Putative defensin-like protein 237 is a small, cysteine-rich protein from Arabidopsis thaliana. The site considered here is an exposed strand edge, flanked by loops and a helix.

Target sequence: QAKKKRCPIGLHTYGKCGTDRAKFCFSEIESKLSFSKQVLNTISSCRCDDDRQGNKDLYWCQCDRREGRPCPAN

The starting design was a 75-residue minibinder: MSKEERQRRFDEIYEKLAKGKIKLTPDNEPPKDENYVFIDAELEGDLVTVFWRHKTLPITAWVTVSLLAAEEALA

A model of the two together, with the target as the first chain:
Amino acid sequence: QAKKKRCPIGLHTYGKCGTDRAKFCFSEIESKLSFSKQVLNTISSCRCDDDRQGNKDLYWCQCDRREGRPCPAN
Amino acid sequence: MSKEERQRRFDEIYEKLAKGKIKLTPDNEPPKDENYVFIDAELEGDLVTVFWRHKTLPITAWVTVSLLAAEEALA
């Protein structure tokens, strides 16, 4: 049974999550994706999951966003 | 609203995104770095997820917003 998505913003690329996963994830989104301040200000929490594939280290970053017009309450 | 109506509204959004006429994701501006290009969008219930990929690096990004927000951004 698939878990319902909220209104995430995310990133998948080479790297490892490390120990401070939430801070790493927000920093990566901020530095790599060049979203506007308006978009970045909607981010409330982040998760990071390592996704090693063969000899390549990848990770998934996914951040929740606050309820509001782009991300309505359930 | 029926699933068929939701799908029709989403298909219109997808066409606009695929044509590149509007760089704006719903209430979320596209990445300002011109190296990111639209690759796909998905509908799940009343939510739309838009995906971009970096032209030269193996970086994929996404944003999920409501269908209504997507339509308003592209109107």

Every structure and binding outcome below was computed, and none was measured.

In the starting model, the binder's third strand formed backbone hydrogen bonds with target Pro8, Gly10 and His12. A binder loop lay against target Leu33 and Phe35, and the binder's second helix reached target Arg69. Each candidate was made from the best design so far, called the baseline. Edits always refer to binder positions.

The first candidate combined E29F, P31L, Y36W and V63I. In the binder's loop, Glu29 had hydrogen-bonded to target Ser36, and Pro31 had touched target Leu33 and Phe35. On its strands, Tyr36 had met target Lys32 and Leu33, and Val63 target Ile9 and Phe35. Next to the baseline, this variant was predicted to bind about equally well. The pose shifted, with Ile63 reaching target Arg65, Phe29 meeting target Ala73 and Trp36 losing tyrosine's hydrogen bond. Gains and losses may have cancelled, and the baseline stayed.

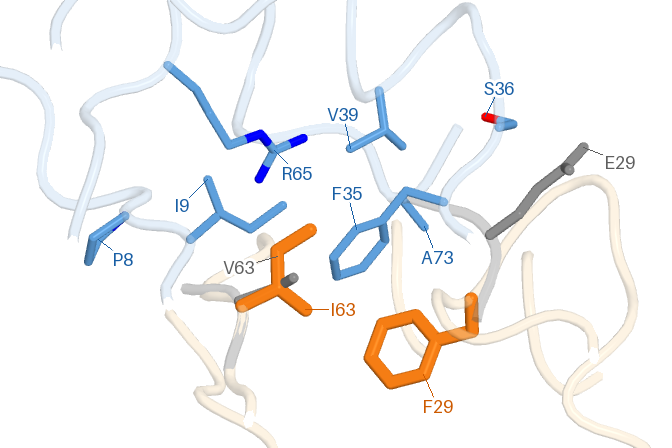
V63I and E29F near target Ile9, Phe35, Arg65 and Ala73, with old side chains gray, new ones orange and target residues blue. Each close-up shows one of several predicted models, with close polar atoms joined by dashes; the text goes by what most predictions agree on, which may be fewer bonds.

Next came P31L, W62F, A69Y and A73V. Besides Pro31, these replaced strand residue Trp62, which had covered target Gly10 through His12 and Trp60 and hydrogen-bonded to target Gln62, and two helix alanines with little or no contact. With these edits, predicted affinity was higher, and this became the baseline. Phe62 gave up that hydrogen bond but reached target Pro8 and Ile9, Tyr69 lay against target Arg69 and Pro70, and Leu31 kept target Phe35. Better-fitting rings may explain the gain, though no edit was isolated.

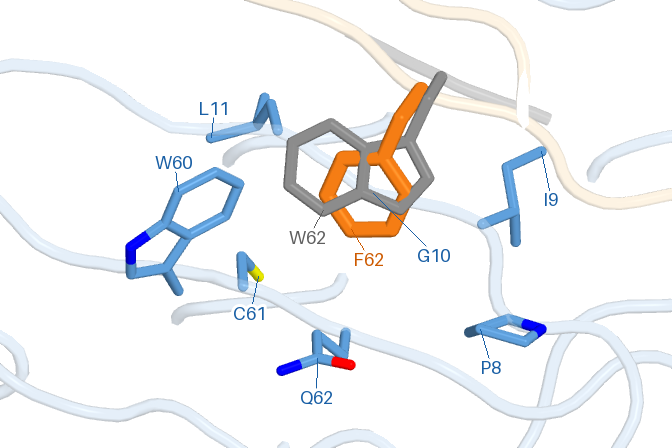
W62F among target Pro8, Ile9, Leu11, Trp60 and Gln62.

L31M and F62L then changed the leucine beside target Phe35 and the ring lying across the target strand. The pair seemed inconsequential for modelled binding and was not kept. Met31 still met target Phe35, while Leu62 retained target Pro8 through Gly10 and Trp60. Hydrophobic coverage there may matter more than aromaticity.

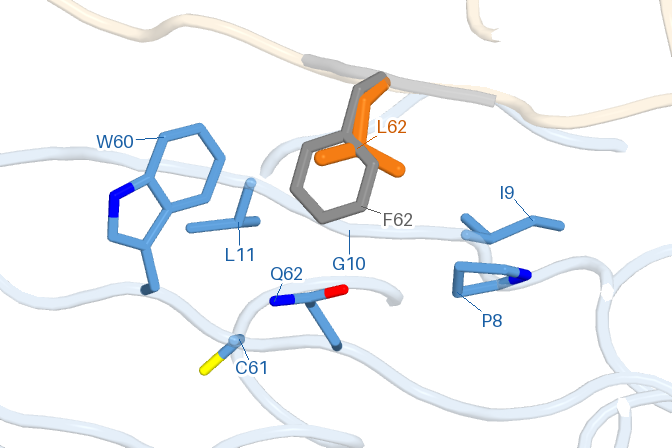
F62L beside target Pro8, Ile9, Gly10 and Trp60.

Another candidate carried P26F, E29N, K32Y and T60L. Binder Pro26 had touched target Arg65 and Thr60 had paired with the backbone of target His12, while the other two had no stable partners. Against the baseline, it was predicted to bind worse. All four new side chains found contacts, including Tyr32 on target Leu33, but binder Tyr36 and Ala61 lost that same leucine. The additions may have displaced more useful packing.

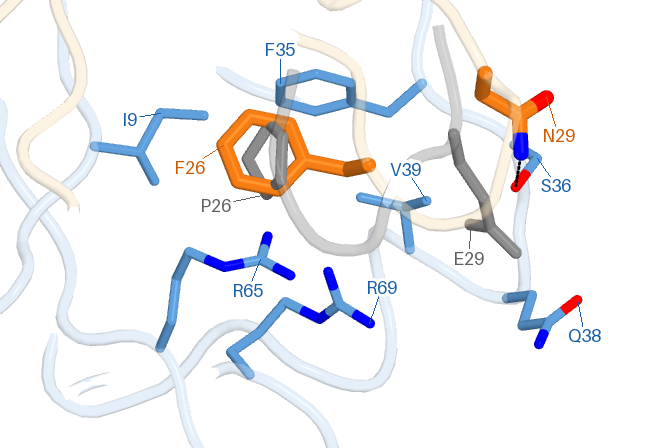
P26F and E29N near target Ser36, Val39, Arg65 and Arg69.

D27W, K32N, F62W and E72Q altered two unengaged loop residues, the strand phenylalanine and a glutamate salt-bridged to target Arg69. Once they were in, computed affinity was lower. Trp27 reached target Pro70 and Pro72, and Trp62 regained its hydrogen bond. However, the salt bridge vanished, and binder Ser66 and Tyr69 lost their hold on target Pro70, so disruption along that target loop is a plausible cause.

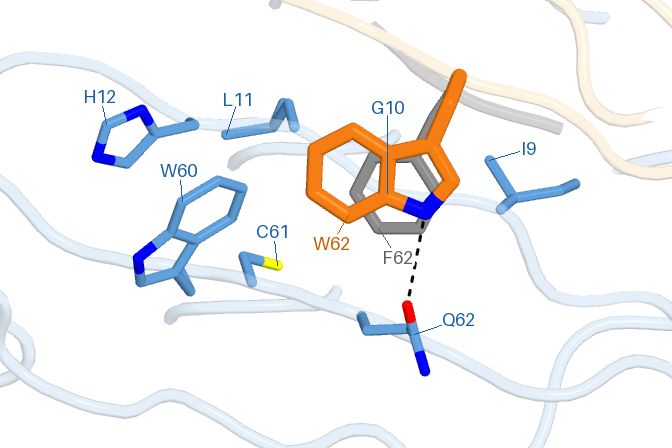
F62W with target Gly10, Leu11, His12, Trp60 and Gln62.

Y36D and T64Y changed two strand residues. Tyr36 had hydrogen-bonded to the backbone of target Lys32 and leaned on target Leu33, while Thr64 had sat against target Cys7 and Pro8. The pair appeared strongly unfavorable to predicted binding. Asp36 made no lasting contact, and Tyr64 reached target Lys5 but lost threonine's side-chain hydrogen bond to target Pro8. Either edit could have removed an anchor.

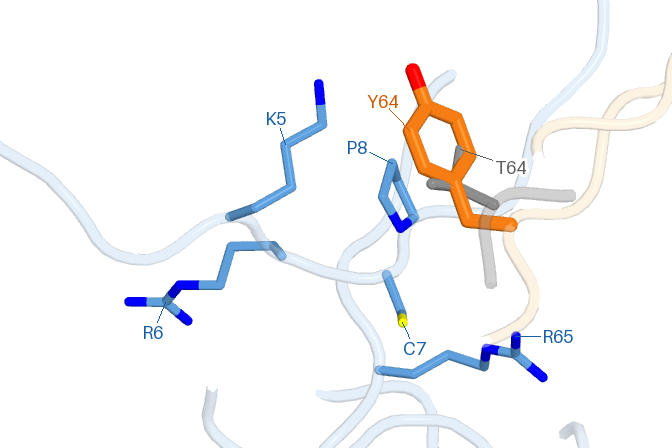
T64Y near target Lys5, Cys7, Pro8 and Arg65.

The next pairing was E29F and I59S. Glu29 had been free of the target, whereas Ile59, at the start of the third strand, had touched target Thr13 and Lys32. This variant was predicted to bind far worse than the baseline. Ser59 hydrogen-bonded to target Thr13, but binder Pro58 lost its bond there and Tyr36 lost its contacts. Phe29 only grazed target Ser34 and Phe35. Isoleucine's bulk may have supported this end of the interface.

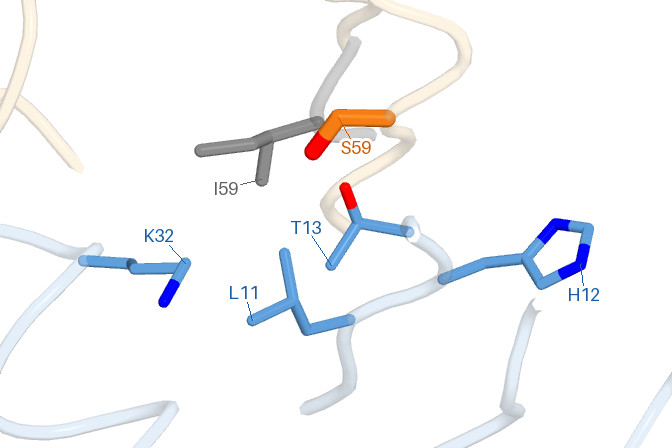
I59S beside target His12, Thr13 and Lys32.

P26E, T60I, F62W and Y69M replaced the proline on target Arg65, two strand-pairing residues and the tyrosine on target Arg69 and Pro70. With them in place, expected affinity was lower. Glu26 hydrogen-bonded to target Gln38, and Ile60 and Met69 kept the existing contacts. Trp62 left target Pro8 and Ile9, however, and binder Ser66 lost its backbone bond to target Pro70. Either loss might account for the decline.

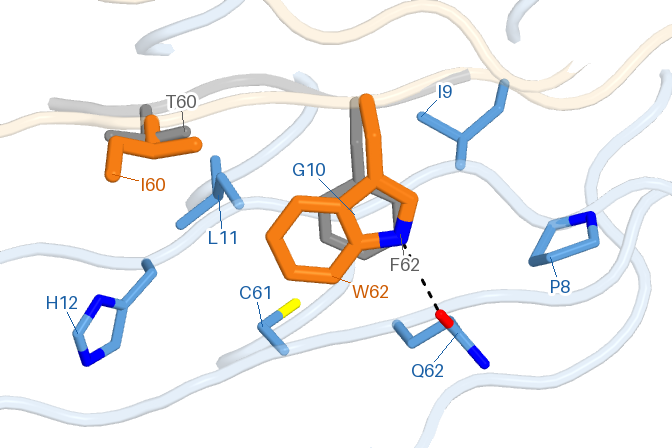
F62W and T60I along target Pro8 through His12 and Gln62.

E29F and P30F put rings at adjacent loop positions, neither of which had held a stable contact. The combination looked favorable to predicted binding and became the baseline. Phe29 settled against target Val39, Thr42, Arg65 and Pro70, while Phe30 only brushed target Phe35. E29F had missed this patch in both earlier candidates, so replacing the rigid proline may have let the loop position it.

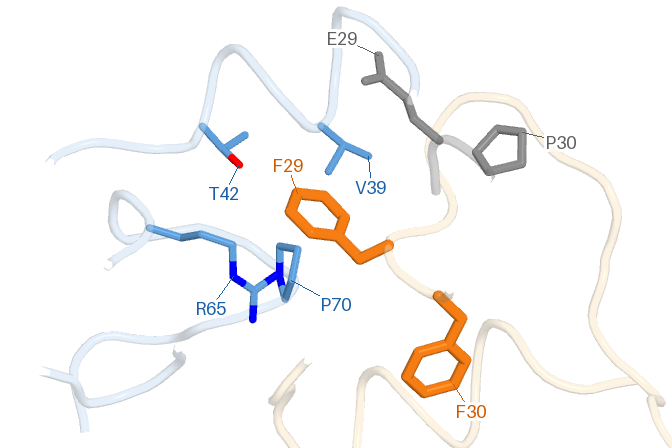
E29F and P30F near target Val39, Thr42, Arg65 and Pro70, with the old binder laid onto the new pose.

D33I, D46E and P58F all fell in binder loops. Asp33 had hydrogen-bonded to target Ser34, Pro58 had met target Thr13 and Tyr14, and Asp46 had no regular partner. Compared with the baseline, the variant was predicted to bind far worse. No reliable arrangement of the complex emerged, so contacts could not explain the result.

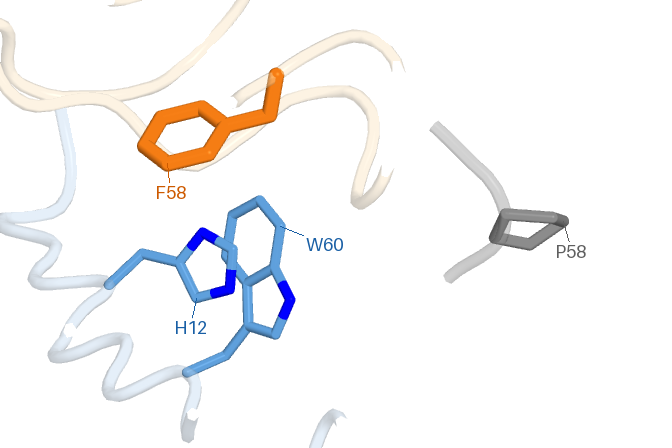
P58F near target His12 and Trp60, with the old binder superimposed on the new pose.

F29E, F62W and Y69A restored starting residues in place of the rings on the target's helix, strand and Pro70 loop. After these edits, computed affinity was lower. The pose shifted, leaving Glu29 on target Ser36 and Ala69 on target Ala73, while Trp62 missed target Ile9 and binder Leu31 lost its packing. Reduced hydrophobic contact probably contributed.

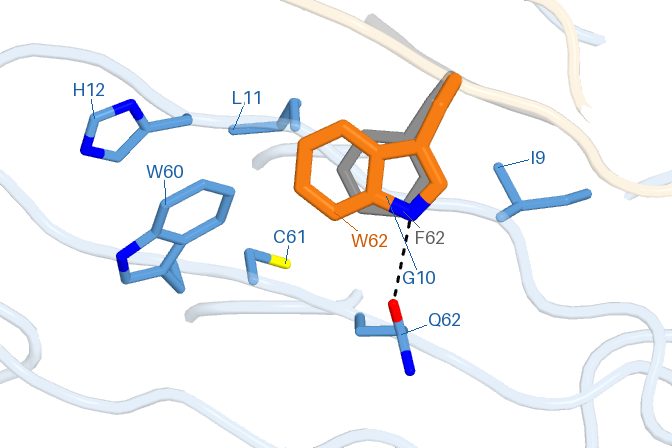
F62W among target Ile9, Leu11, His12, Trp60 and Gln62.

F29L, D33N and Y69V revisited the rings by target Val39 and Arg69, along with the aspartate bonded to target Ser34. The set seemed unfavorable to modelled binding. Asn33 kept that bond, but Leu29 only skimmed target Arg65 and Val69 retained just target Pro70. The smaller side chains apparently could not span the same surfaces.

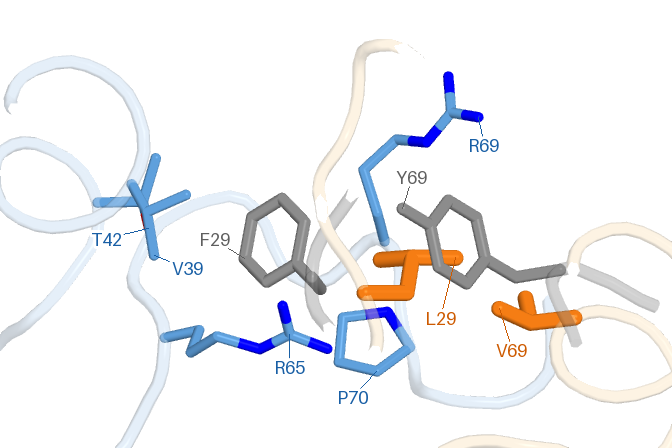
F29L and Y69V near target Val39, Arg65, Arg69 and Pro70.

T25S, P58K and V63I followed. Loop residue Thr25 had no stable contact, Pro58 had met target Thr13 and Tyr14, and Val63 had rested on target Ile9 and Phe35. This candidate was predicted to bind better than the baseline and replaced it. Lys58 added target Leu58 and Ile63 added target Arg65, each keeping its earlier partners, while Ser25 stayed unengaged. Longer side chains plausibly extended the packing, although V63I had brought no net gain in the first candidate.

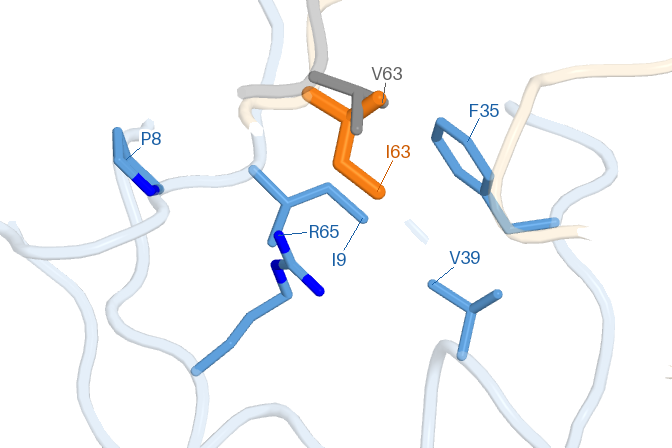
V63I beside target Ile9, Phe35 and Arg65.

F29Q and L31I changed the ring now resting on target Gln38, Val39, Thr42 and Pro70, and the leucine on target Ser34 and Phe35. With both in the sequence, predicted affinity was lower. Gln29 hydrogen-bonded to target Arg65 but lost target Gln38 and Thr42, and Ile31 kept only target Phe35. The polar bond apparently did not repay the lost packing.

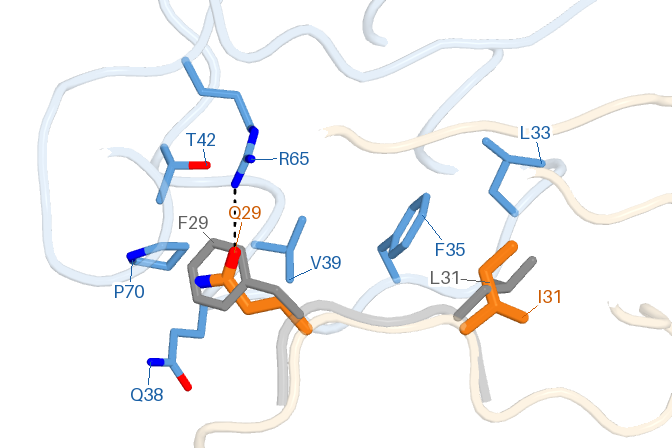
F29Q and L31I near target Phe35, Gln38, Val39, Thr42 and Arg65.

V50I, F51Y, K58P and I63V changed two second-strand residues with no stable target contact, plus the lysine and isoleucine that reached target Leu58 and Arg65. Together they appeared strongly unfavorable to computed binding. Ile50 and Tyr51 remained out of contact, Pro58 and Val63 gave up the extra reach, and binder Phe62 lost target Ile9. Thinner packing was a likely cause, though effects within the binder's fold were also possible.

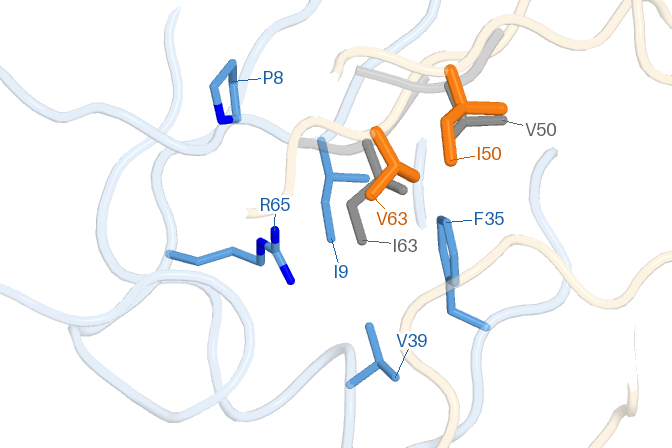
I63V and V50I with target Ile9, Phe35 and Arg65.

In the candidate with P26S, L31I, T56K and T60I, loop residues Pro26 and Thr56 had made little or no contact, Leu31 had touched target Ser34 and Phe35, and Thr60 had paired with target His12. It was predicted to bind about as well as the baseline, which stayed. Ile31 kept target Phe35 and Ile60 kept the backbone bond. This tolerance of L31I suggested that F29Q had been the costly half of their earlier pairing.

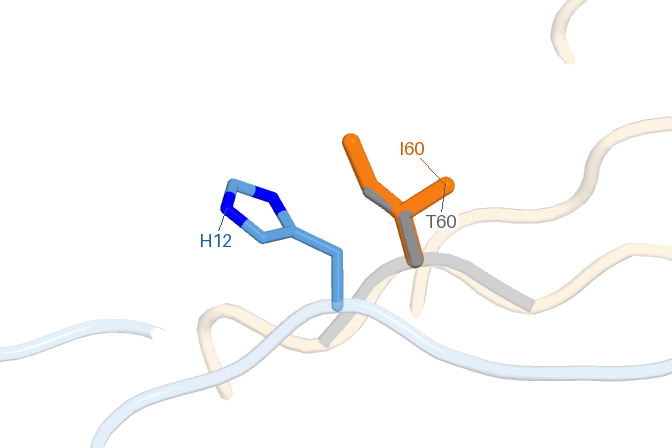
T60I beside target His12.

K58P and I63V were also tried without other edits, again replacing the residues that reached target Leu58 and Arg65. Once they were in, expected affinity was much lower. Both contacts disappeared, and binder Phe29, Leu31 and Phe62 each lost some packing. The pair was thus enough for a large predicted drop without V50I and F51Y, though the share of each edit remained unknown.

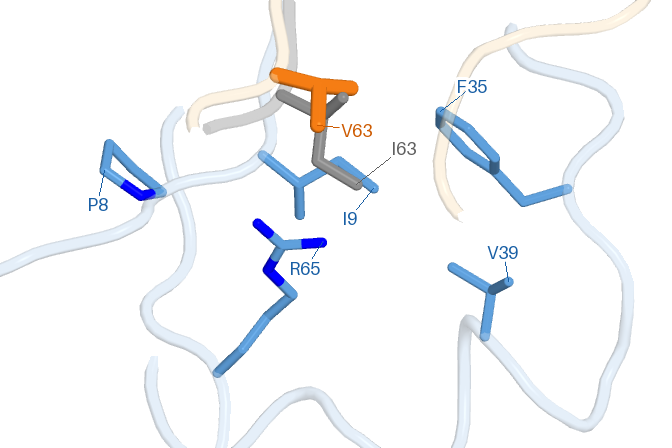
I63V near target Pro8, Ile9, Phe35 and Arg65.

The best design overall was the thirteenth candidate, predicted to bind far better than the start. It carried T25S, E29F, P30F, P31L, P58K, W62F, V63I, A69Y and A73V.

Final sequence: MSKEERQRRFDEIYEKLAKGKIKLSPDNFFLKDENYVFIDAELEGDLVTVFWRHKTLKITAFITVSLLYAEEVLA

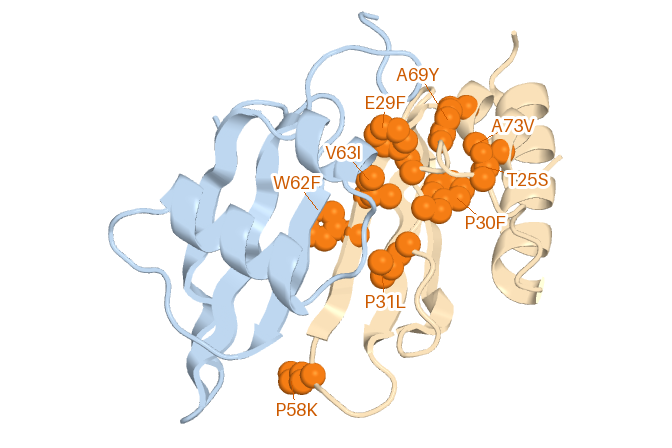
The whole final complex, with the target pale blue, the binder pale orange and side chains that differ from the start as orange spheres.

For this target, the predictions favored a binder strand whose positions 60, 62 and 64 paired with the backbone of target His12, Gly10 and Pro8, surrounded by hydrophobic packing. Binder position 62 suited phenylalanine or leucine, both of which reached target Ile9, and Lys58 and Ile63 were favored as a pair. In the binder's loop, the models preferred Phe29 against the target helix, accompanied by Phe30, and a hydrophobic residue at 31 against target Phe35. Binder Tyr69 and Glu72 held the other flank through packing and a salt bridge at target Arg69.

The predictions argued against returning binder position 62 to tryptophan, putting smaller or polar residues at 29, dropping the ring at 69, or disturbing Tyr36, Ile59 and Thr64, although all of that evidence came from combined edits. New contacts tended to accompany better predicted binding when the existing anchors stayed in place.